A tyrosine on one of the target's helices stood amid a site built from both helices and loops. The target was a bacterial amidohydrolase-related domain-containing protein, and the binder was a helical minibinder of 77 residues. All structures and binding effects described here were computed, and none was measured.

Target: MLVDLHCCLGEDLDVKSSSEDIITYMGKHNISKAVLSTLGKGFIHHFVEENQKILNLINLFQEKFIGFCSVNPWFDNSIDELRKRVVSDGFKGVVFNPSLQGFKVFSPLIEPLIDTCVLLKIPVYFYSGTSYYDLPLDMALLAKKYPQVNFVIGQMGTSDFWMDIEPSLQLAKNLYIETSVNPNTDLLKDVVYHFGPERIIFGTGYPYTDPEYELLKIKLCNFNKKEVDLIMHENAMRLLGY

Starting binder: SFEYQKRKLLYLLKNGHNPNALISILYILRAMERKGRLSEPARYYFKKLTKAAKAGDERGIRYARKKLRKAVRKLRQ

Modelled complex:
Amino acid sequence: MLVDLHCCLGEDLDVKSSSEDIITYMGKHNISKAVLSTLGKGFIHHFVEENQKILNLINLFQEKFIGFCSVNPWFDNSIDELRKRVVSDGFKGVVFNPSLQGFKVFSPLIEPLIDTCVLLKIPVYFYSGTSYYDLPLDMALLAKKYPQVNFVIGQMGTSDFWMDIEPSLQLAKNLYIETSVNPNTDLLKDVVYHFGPERIIFGTGYPYTDPEYELLKIKLCNFNKKEVDLIMHENAMRLLGY
Amino acid sequence: SFEYQKRKLLYLLKNGHNPNALISILYILRAMERKGRLSEPARYYFKKLTKAAKAGDERGIRYARKKLRKAVRKLRQ
């Protein structure tokens, strides 16, 4: 059973991701569940509409799709939207893109939304790797402040900040990494060795990546069966409350 | 930029023999393909590299990388 923690729905400049495209790659690679998120401009001021598009697909394909809603911390309706999507619509987490949304991840602006995540008992996924906005070490500071919430560093800090991943995981035990976009197999092996496989959650980052290569990346790490089962399935299901 | 990515790709094809490098090569090739920047020979050997990598075929990987290096040198923006 494979679970994809990070699958984007919609269009951006060079990419398009429809439900048909997603179902196709899931079938090709035996991926049982995908967590849907918005992408690109959907993080900015149209997050209500993008959350509704995700909800429609979750309702249509309940066995395949799980939703992470997006909200923009600069907007007054963000807390109400987050609460509605989790309580009424069954979304299982929240996703932020700090650089696109224009906020620093460790700052007062996001704290009312994280307080809401404490009450709702949902995880928080952050895109990572943009200087100033979404640094792995700042996510670790946030995770230390909110030990009741599980935080996911998306995309392994990317190529610019991957060296901060291990220090971040050392600082906060409620911090996890999601594997998409970063080709660094040695980092994945080092995290397993120093912190255990429980801190790593598989995601494709579709449509910005090719799921085929994201899967090949995990295969090339040469993990044992228990480690693979944790990374590819069990960690995601536990994070999502299943 | 195209010229930076081409230089990085050629460096990896020549010198990068670990799993990180293989995944990086595949990422760059897919990105270039999406932008219409791969010649027919480059696309052909990209497909061969992908197939060999998935099969764990080390000889096929080395062959496809050698051919890709030659094809990538000839690419123009």

That tyrosine was target Tyr213. The binder faced it with helix 2, which held positions 19 to 35, and with helix 3. Every mutation was made in the binder, on the best design so far.

## Mutant 1

With P19E, R30K and R34E, binding was predicted to be far poorer. Glu19 traded packing on target Thr185 for a salt bridge to target Lys189. Lys30 kept the salt bridge to target Asp210 but lost the hydrogen bond to Tyr213, and Glu34 lost arginine's bond to the target's Tyr208 backbone.

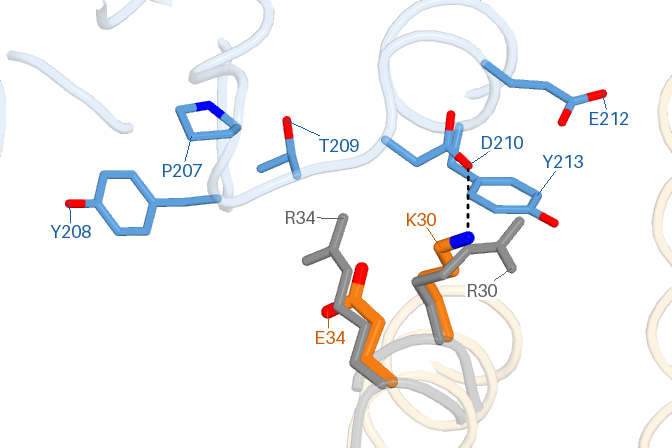
R30K and R34E near target Tyr208, Asp210 and Tyr213, with old side chains gray, new ones orange and target residues blue. In every panel, a dashed line is a polar contact in that particular model; only those that persist from model to model count as bonds in the text.

## Mutant 2

L22F, Y27V and R30K marked a large predicted regression, with no reliable pose. Binder Leu22 had only grazed the target, but Tyr27 had packed on target Val181, Pro183, Tyr213 and Glu214 and hydrogen-bonded to Glu214 and Lys217. Valine has neither that reach nor a hydroxyl.

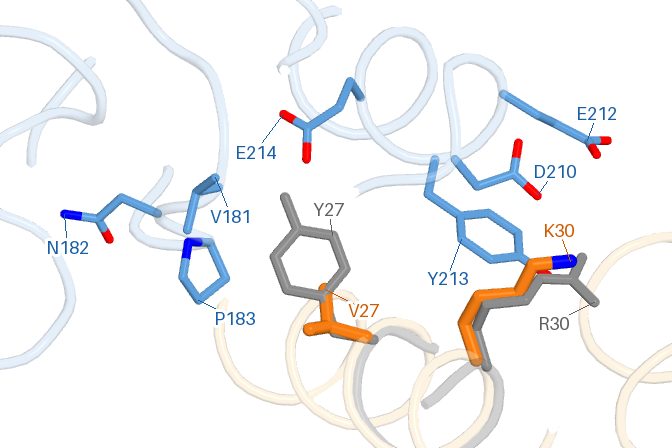
Y27V and R30K near target Pro183, Asp210 and Tyr213.

## Mutant 3

The outcome of N20M was a predicted loss of binding. Binder Asn20 had lightly brushed the target's Pro183 to Thr185, and methionine packed on Pro183 and Asn184. The added contact did not help, perhaps because this polar spot suited a long, greasy side chain badly.

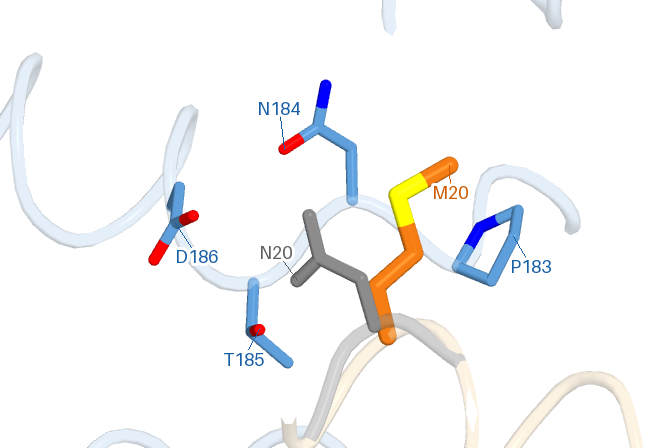
N20M near target Pro183, Asn184 and Thr185.

## Mutant 4

R34E with F46Y was computed to be strongly detrimental, and its placement was uncertain. Glutamate could not donate arginine's hydrogen bond to the target's Tyr208 backbone, while position 46, on helix 3, gained a hydroxyl where it had packed on target Tyr213. Their effects could not be separated.

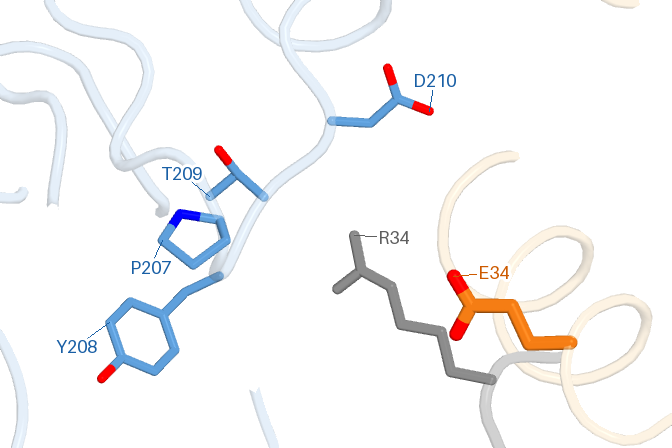
R34E near target Pro207 and Tyr208.

## Mutant 5

Against the best design so far, Y27M with R30M likely lost on binding. Met27 made only glancing contact, without tyrosine's hydrogen bonds. Met30 packed on target Thr209, Asp210 and Tyr213 but gave up arginine's salt bridge and hydrogen bond.

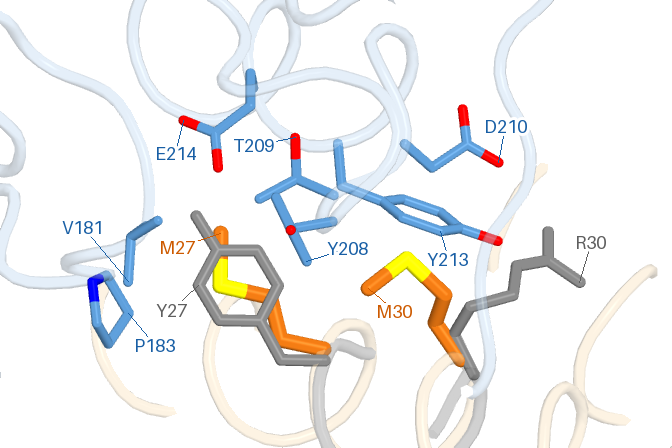
Y27M and R30M near target Pro183, Asp210 and Tyr213.

## Mutant 6

For Y27V, predicted affinity declined steeply, and no dependable pose remained. Losing the ring and hydroxyl that had bridged the target's Pro183 loop and Tyr213 helix appeared sufficient to undo the interface.

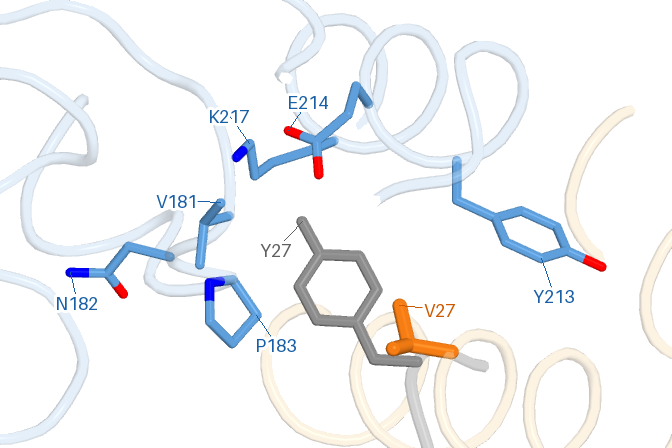
Y27V near target Pro183, Tyr213, Glu214 and Lys217.

## Mutant 7

With P19L, S24V and R34K, binding was expected to be poorer. Leu19 kept proline's contacts and Val24 packed on target Pro183, but Lys34 lost the backbone hydrogen bond to target Tyr208. Binder Ile23 also came away from target Leu216 and Leu220, suggesting that the helix had shifted.

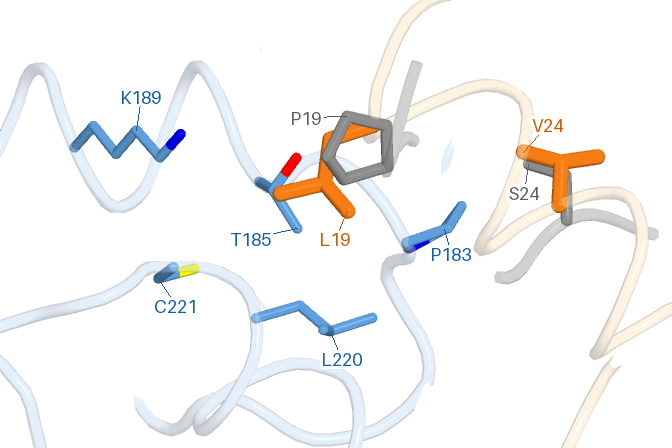
P19L and S24V near target Pro183, Thr185 and Leu220.

## Mutant 8

L26Y was a large predicted regression, and the complex could not be modelled with confidence. Binder Leu26 had packed on target Tyr213, where a bulkier ring with a polar tip probably did not fit.

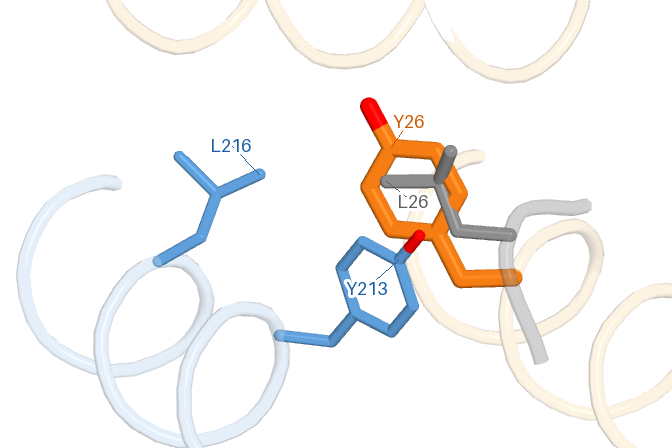
L26Y near target Tyr213 and Leu216.

## Mutant 9

L22G with S24A brought a large predicted loss of binding and no settled pose. The original residues had only skimmed target Leu220 and Pro183, so contacts did not explain it. Glycine may have destabilized helix 2.

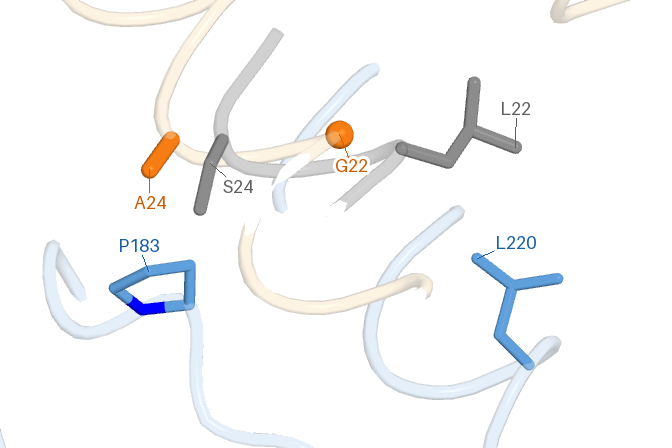
L22G and S24A near target Pro183 and Leu220.

## Mutant 10

The computed verdict on Y27V with R30E was strongly detrimental, with no credible pose. Glutamate put a negative charge where arginine had paired with target Asp210, although Y27V alone had already done comparable damage.

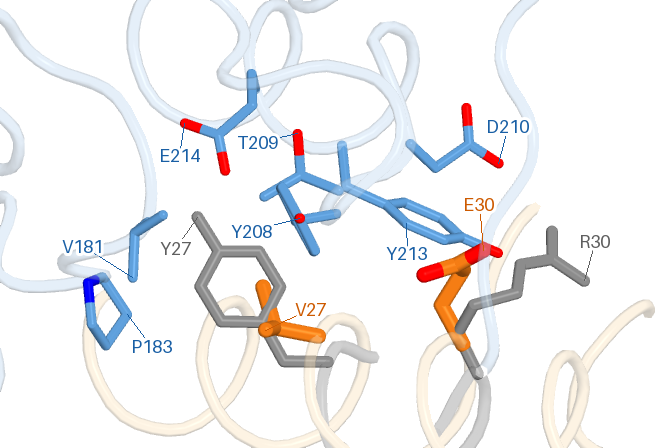
Y27V and R30E near target Asp210, Tyr213 and Glu214.

## Mutant 11

N20E, L22F and Y27T likely lost heavily to the best design so far, and gave no trustworthy pose. Positions 20 and 22 had made little contact, so the likeliest cause was threonine, which like valine was too short to replace binder Tyr27.

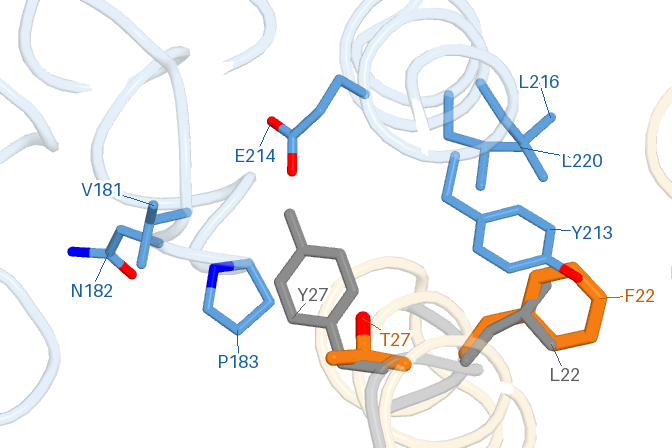
Y27T and L22F near target Pro183, Tyr213 and Leu220.

## Mutant 12

For P19N with K35N, predicted affinity improved, and both mutations were carried forward. Asn19 kept the packing on target Thr185 and Leu220 and added a hydrogen bond to the Leu220 backbone. Position 35 lost a faint contact with target Asp14, and binder Arg30 gained a salt bridge to target Glu212. Neither mutation was tested alone.

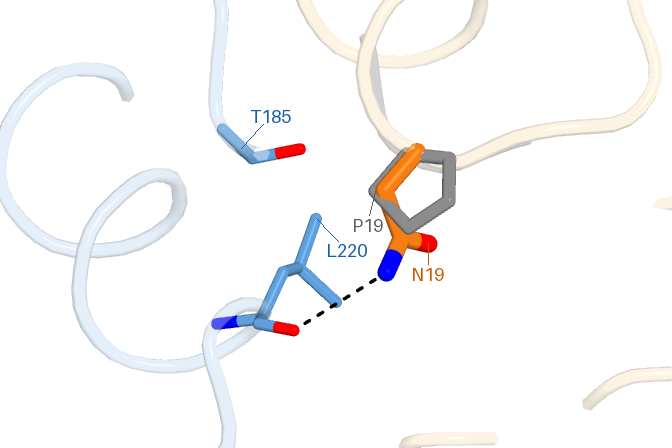
P19N near target Thr185 and Leu220.

## Mutant 13

With R30Y, binding was predicted to be better, and the mutation was kept. Tyrosine gave up salt bridges to target Asp210 and Glu212, but packed on Thr209, Asp210 and Tyr213 and hydrogen-bonded to the Pro207 backbone. Binder Arg34 gained contacts with target Asp14 and Val15, though Asn19 lost its hydrogen bond. A ring anchored to the loop backbone apparently outweighed charge pairing.

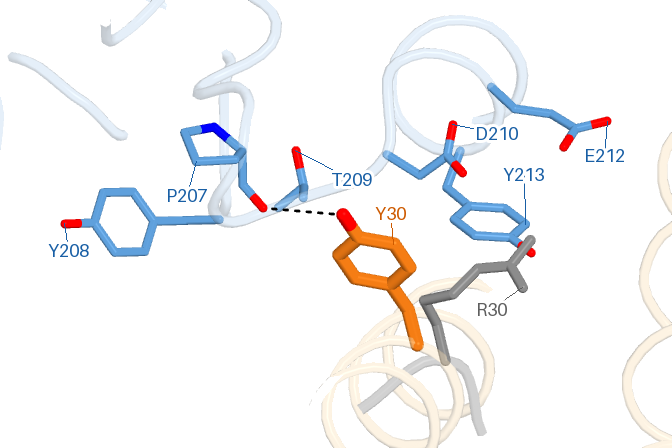
R30Y near target Pro207, Thr209, Asp210 and Tyr213.

## Mutant 14

R34E was a predicted regression. Arginine had formed a salt bridge with target Asp14, packed on Val15 and bonded to the Tyr208 backbone. Glutamate held none of these contacts, probably being too short and repelled by Asp14.

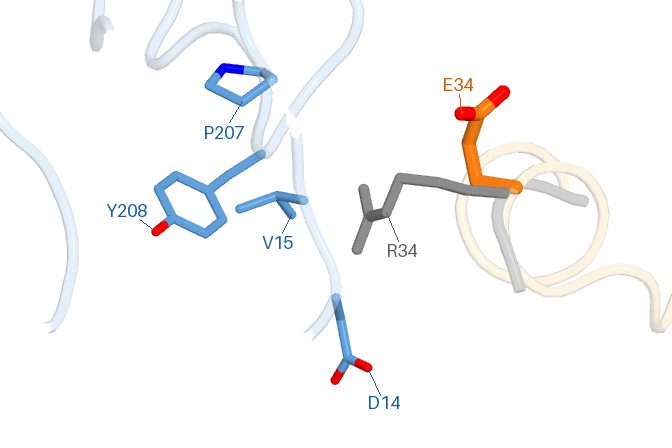
R34E near target Asp14, Val15 and Tyr208.

## Mutant 15

The outcome of L26E, R34L and N35D was a large predicted loss, with no reliable pose. Glu26 put a charge where leucine had packed on target Tyr213, Leu34 lacked arginine's polar tip, and Asp35 brought a like charge near target Asp14. Any of these could have contributed.

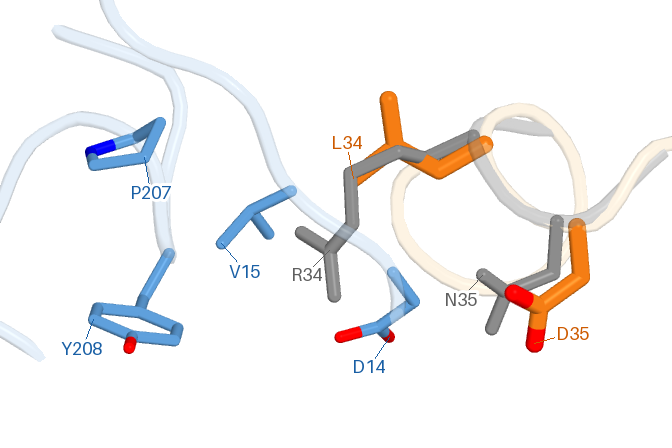
R34L and N35D, laid onto the earlier design's pose, near target Asp14, Val15 and Tyr208.

## Mutant 16

Y4R, K8R and N20S were computed to be beneficial, and all were carried forward. Positions 4 and 8, on helix 1, made no steady target contact before or after. Asn20 had by then been hydrogen-bonding to target Asn184, Thr185 and Asp186; serine bonded to Thr185 and the Pro183 backbone instead. Binder Arg34 lost its salt bridge. A closer fit by serine was plausible, but was not tested in isolation.

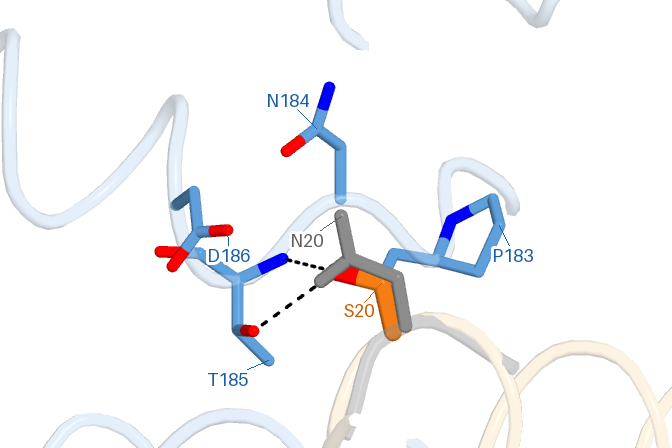
N20S near target Pro183, Asn184, Thr185 and Asp186.

## Mutant 17

Against the best design so far, H17Y, Y30R and R43I likely lost on binding. Positions 17 and 43 had no lasting target contact. Arg30 regained its salt bridges but lost the bond to the target's Pro207 backbone, and binder Ser20, Tyr27 and Arg34 each shed a contact. This agreed with the earlier preference for Tyr30.

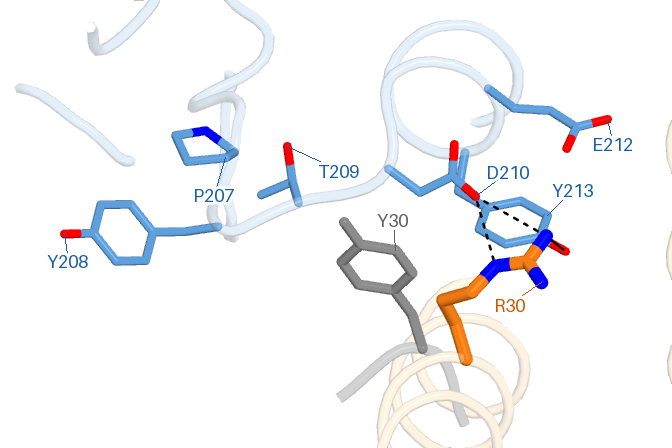
Y30R near target Pro207, Asp210, Glu212 and Tyr213.

## Mutant 18

For S20T, L26D and F46Y, predicted affinity fell sharply, and the pose was unresolved. Threonine added a methyl group beside serine's hydrogen bonds, while the other mutations put polar groups where the binder had packed on target Tyr213. The charge at position 26 was a likely, but unproven, cause.

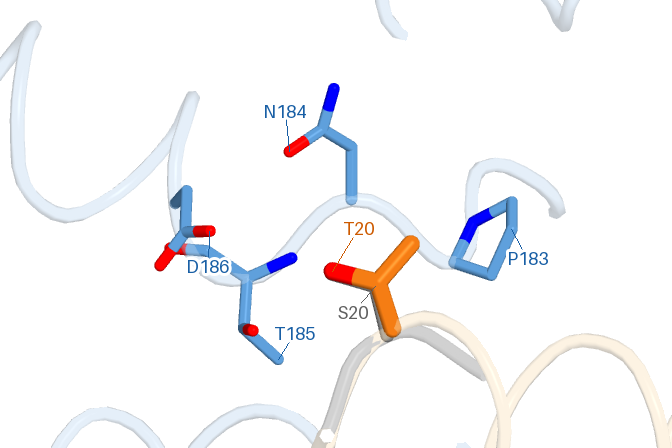
S20T, laid onto the earlier design's pose, near target Pro183 and Thr185.

## The final design

Mutant 16 was the best overall, carrying Y4R, K8R, P19N, N20S, R30Y and K35N. It was predicted to bind far better than the starting design, with a confidently modelled interface.

Final binder: SFERQKRRLLYLLKNGHNNSALISILYILYAMERNGRLSEPARYYFKKLTKAAKAGDERGIRYARKKLRKAVRKLRQ

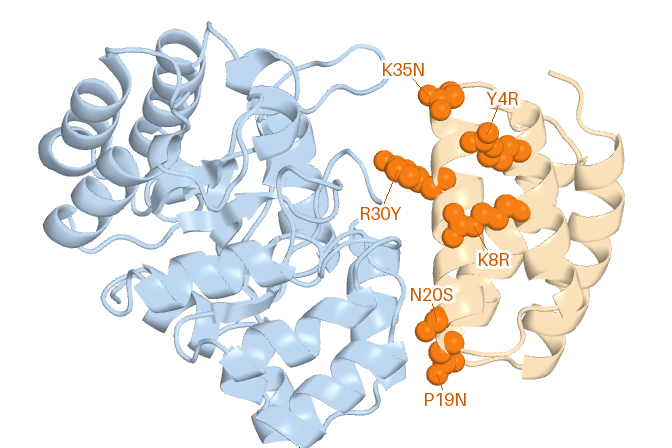
The final complex, with the target pale blue, the binder pale orange and side chains differing from the start as orange spheres.

## What the target wanted

The predictions favored surrounding target Tyr213 with binder Leu26, Tyr27, Tyr30, Phe46 and Thr50. Position 27 needed a ring with a hydroxyl to span the loop and helix, position 30 preferred tyrosine to arginine, and position 26 did best as leucine.

At one edge, the favored design had small polar residues, Asn19 and Ser20, bonding to the target's backbone. At the other, Arg34 reached the backbone of target Tyr208. Binder Ile23, packed on target Pro183, Leu216, Lys217 and Leu220, and binder Lys54, paired with target Glu212, were never varied.

The predictions disfavored valine at 27, tyrosine at 26, methionine at 20 and glutamate at 34. Acids at 26, tyrosine at 46 and replacements for Leu22 also accompanied large predicted losses, though only alongside other mutations.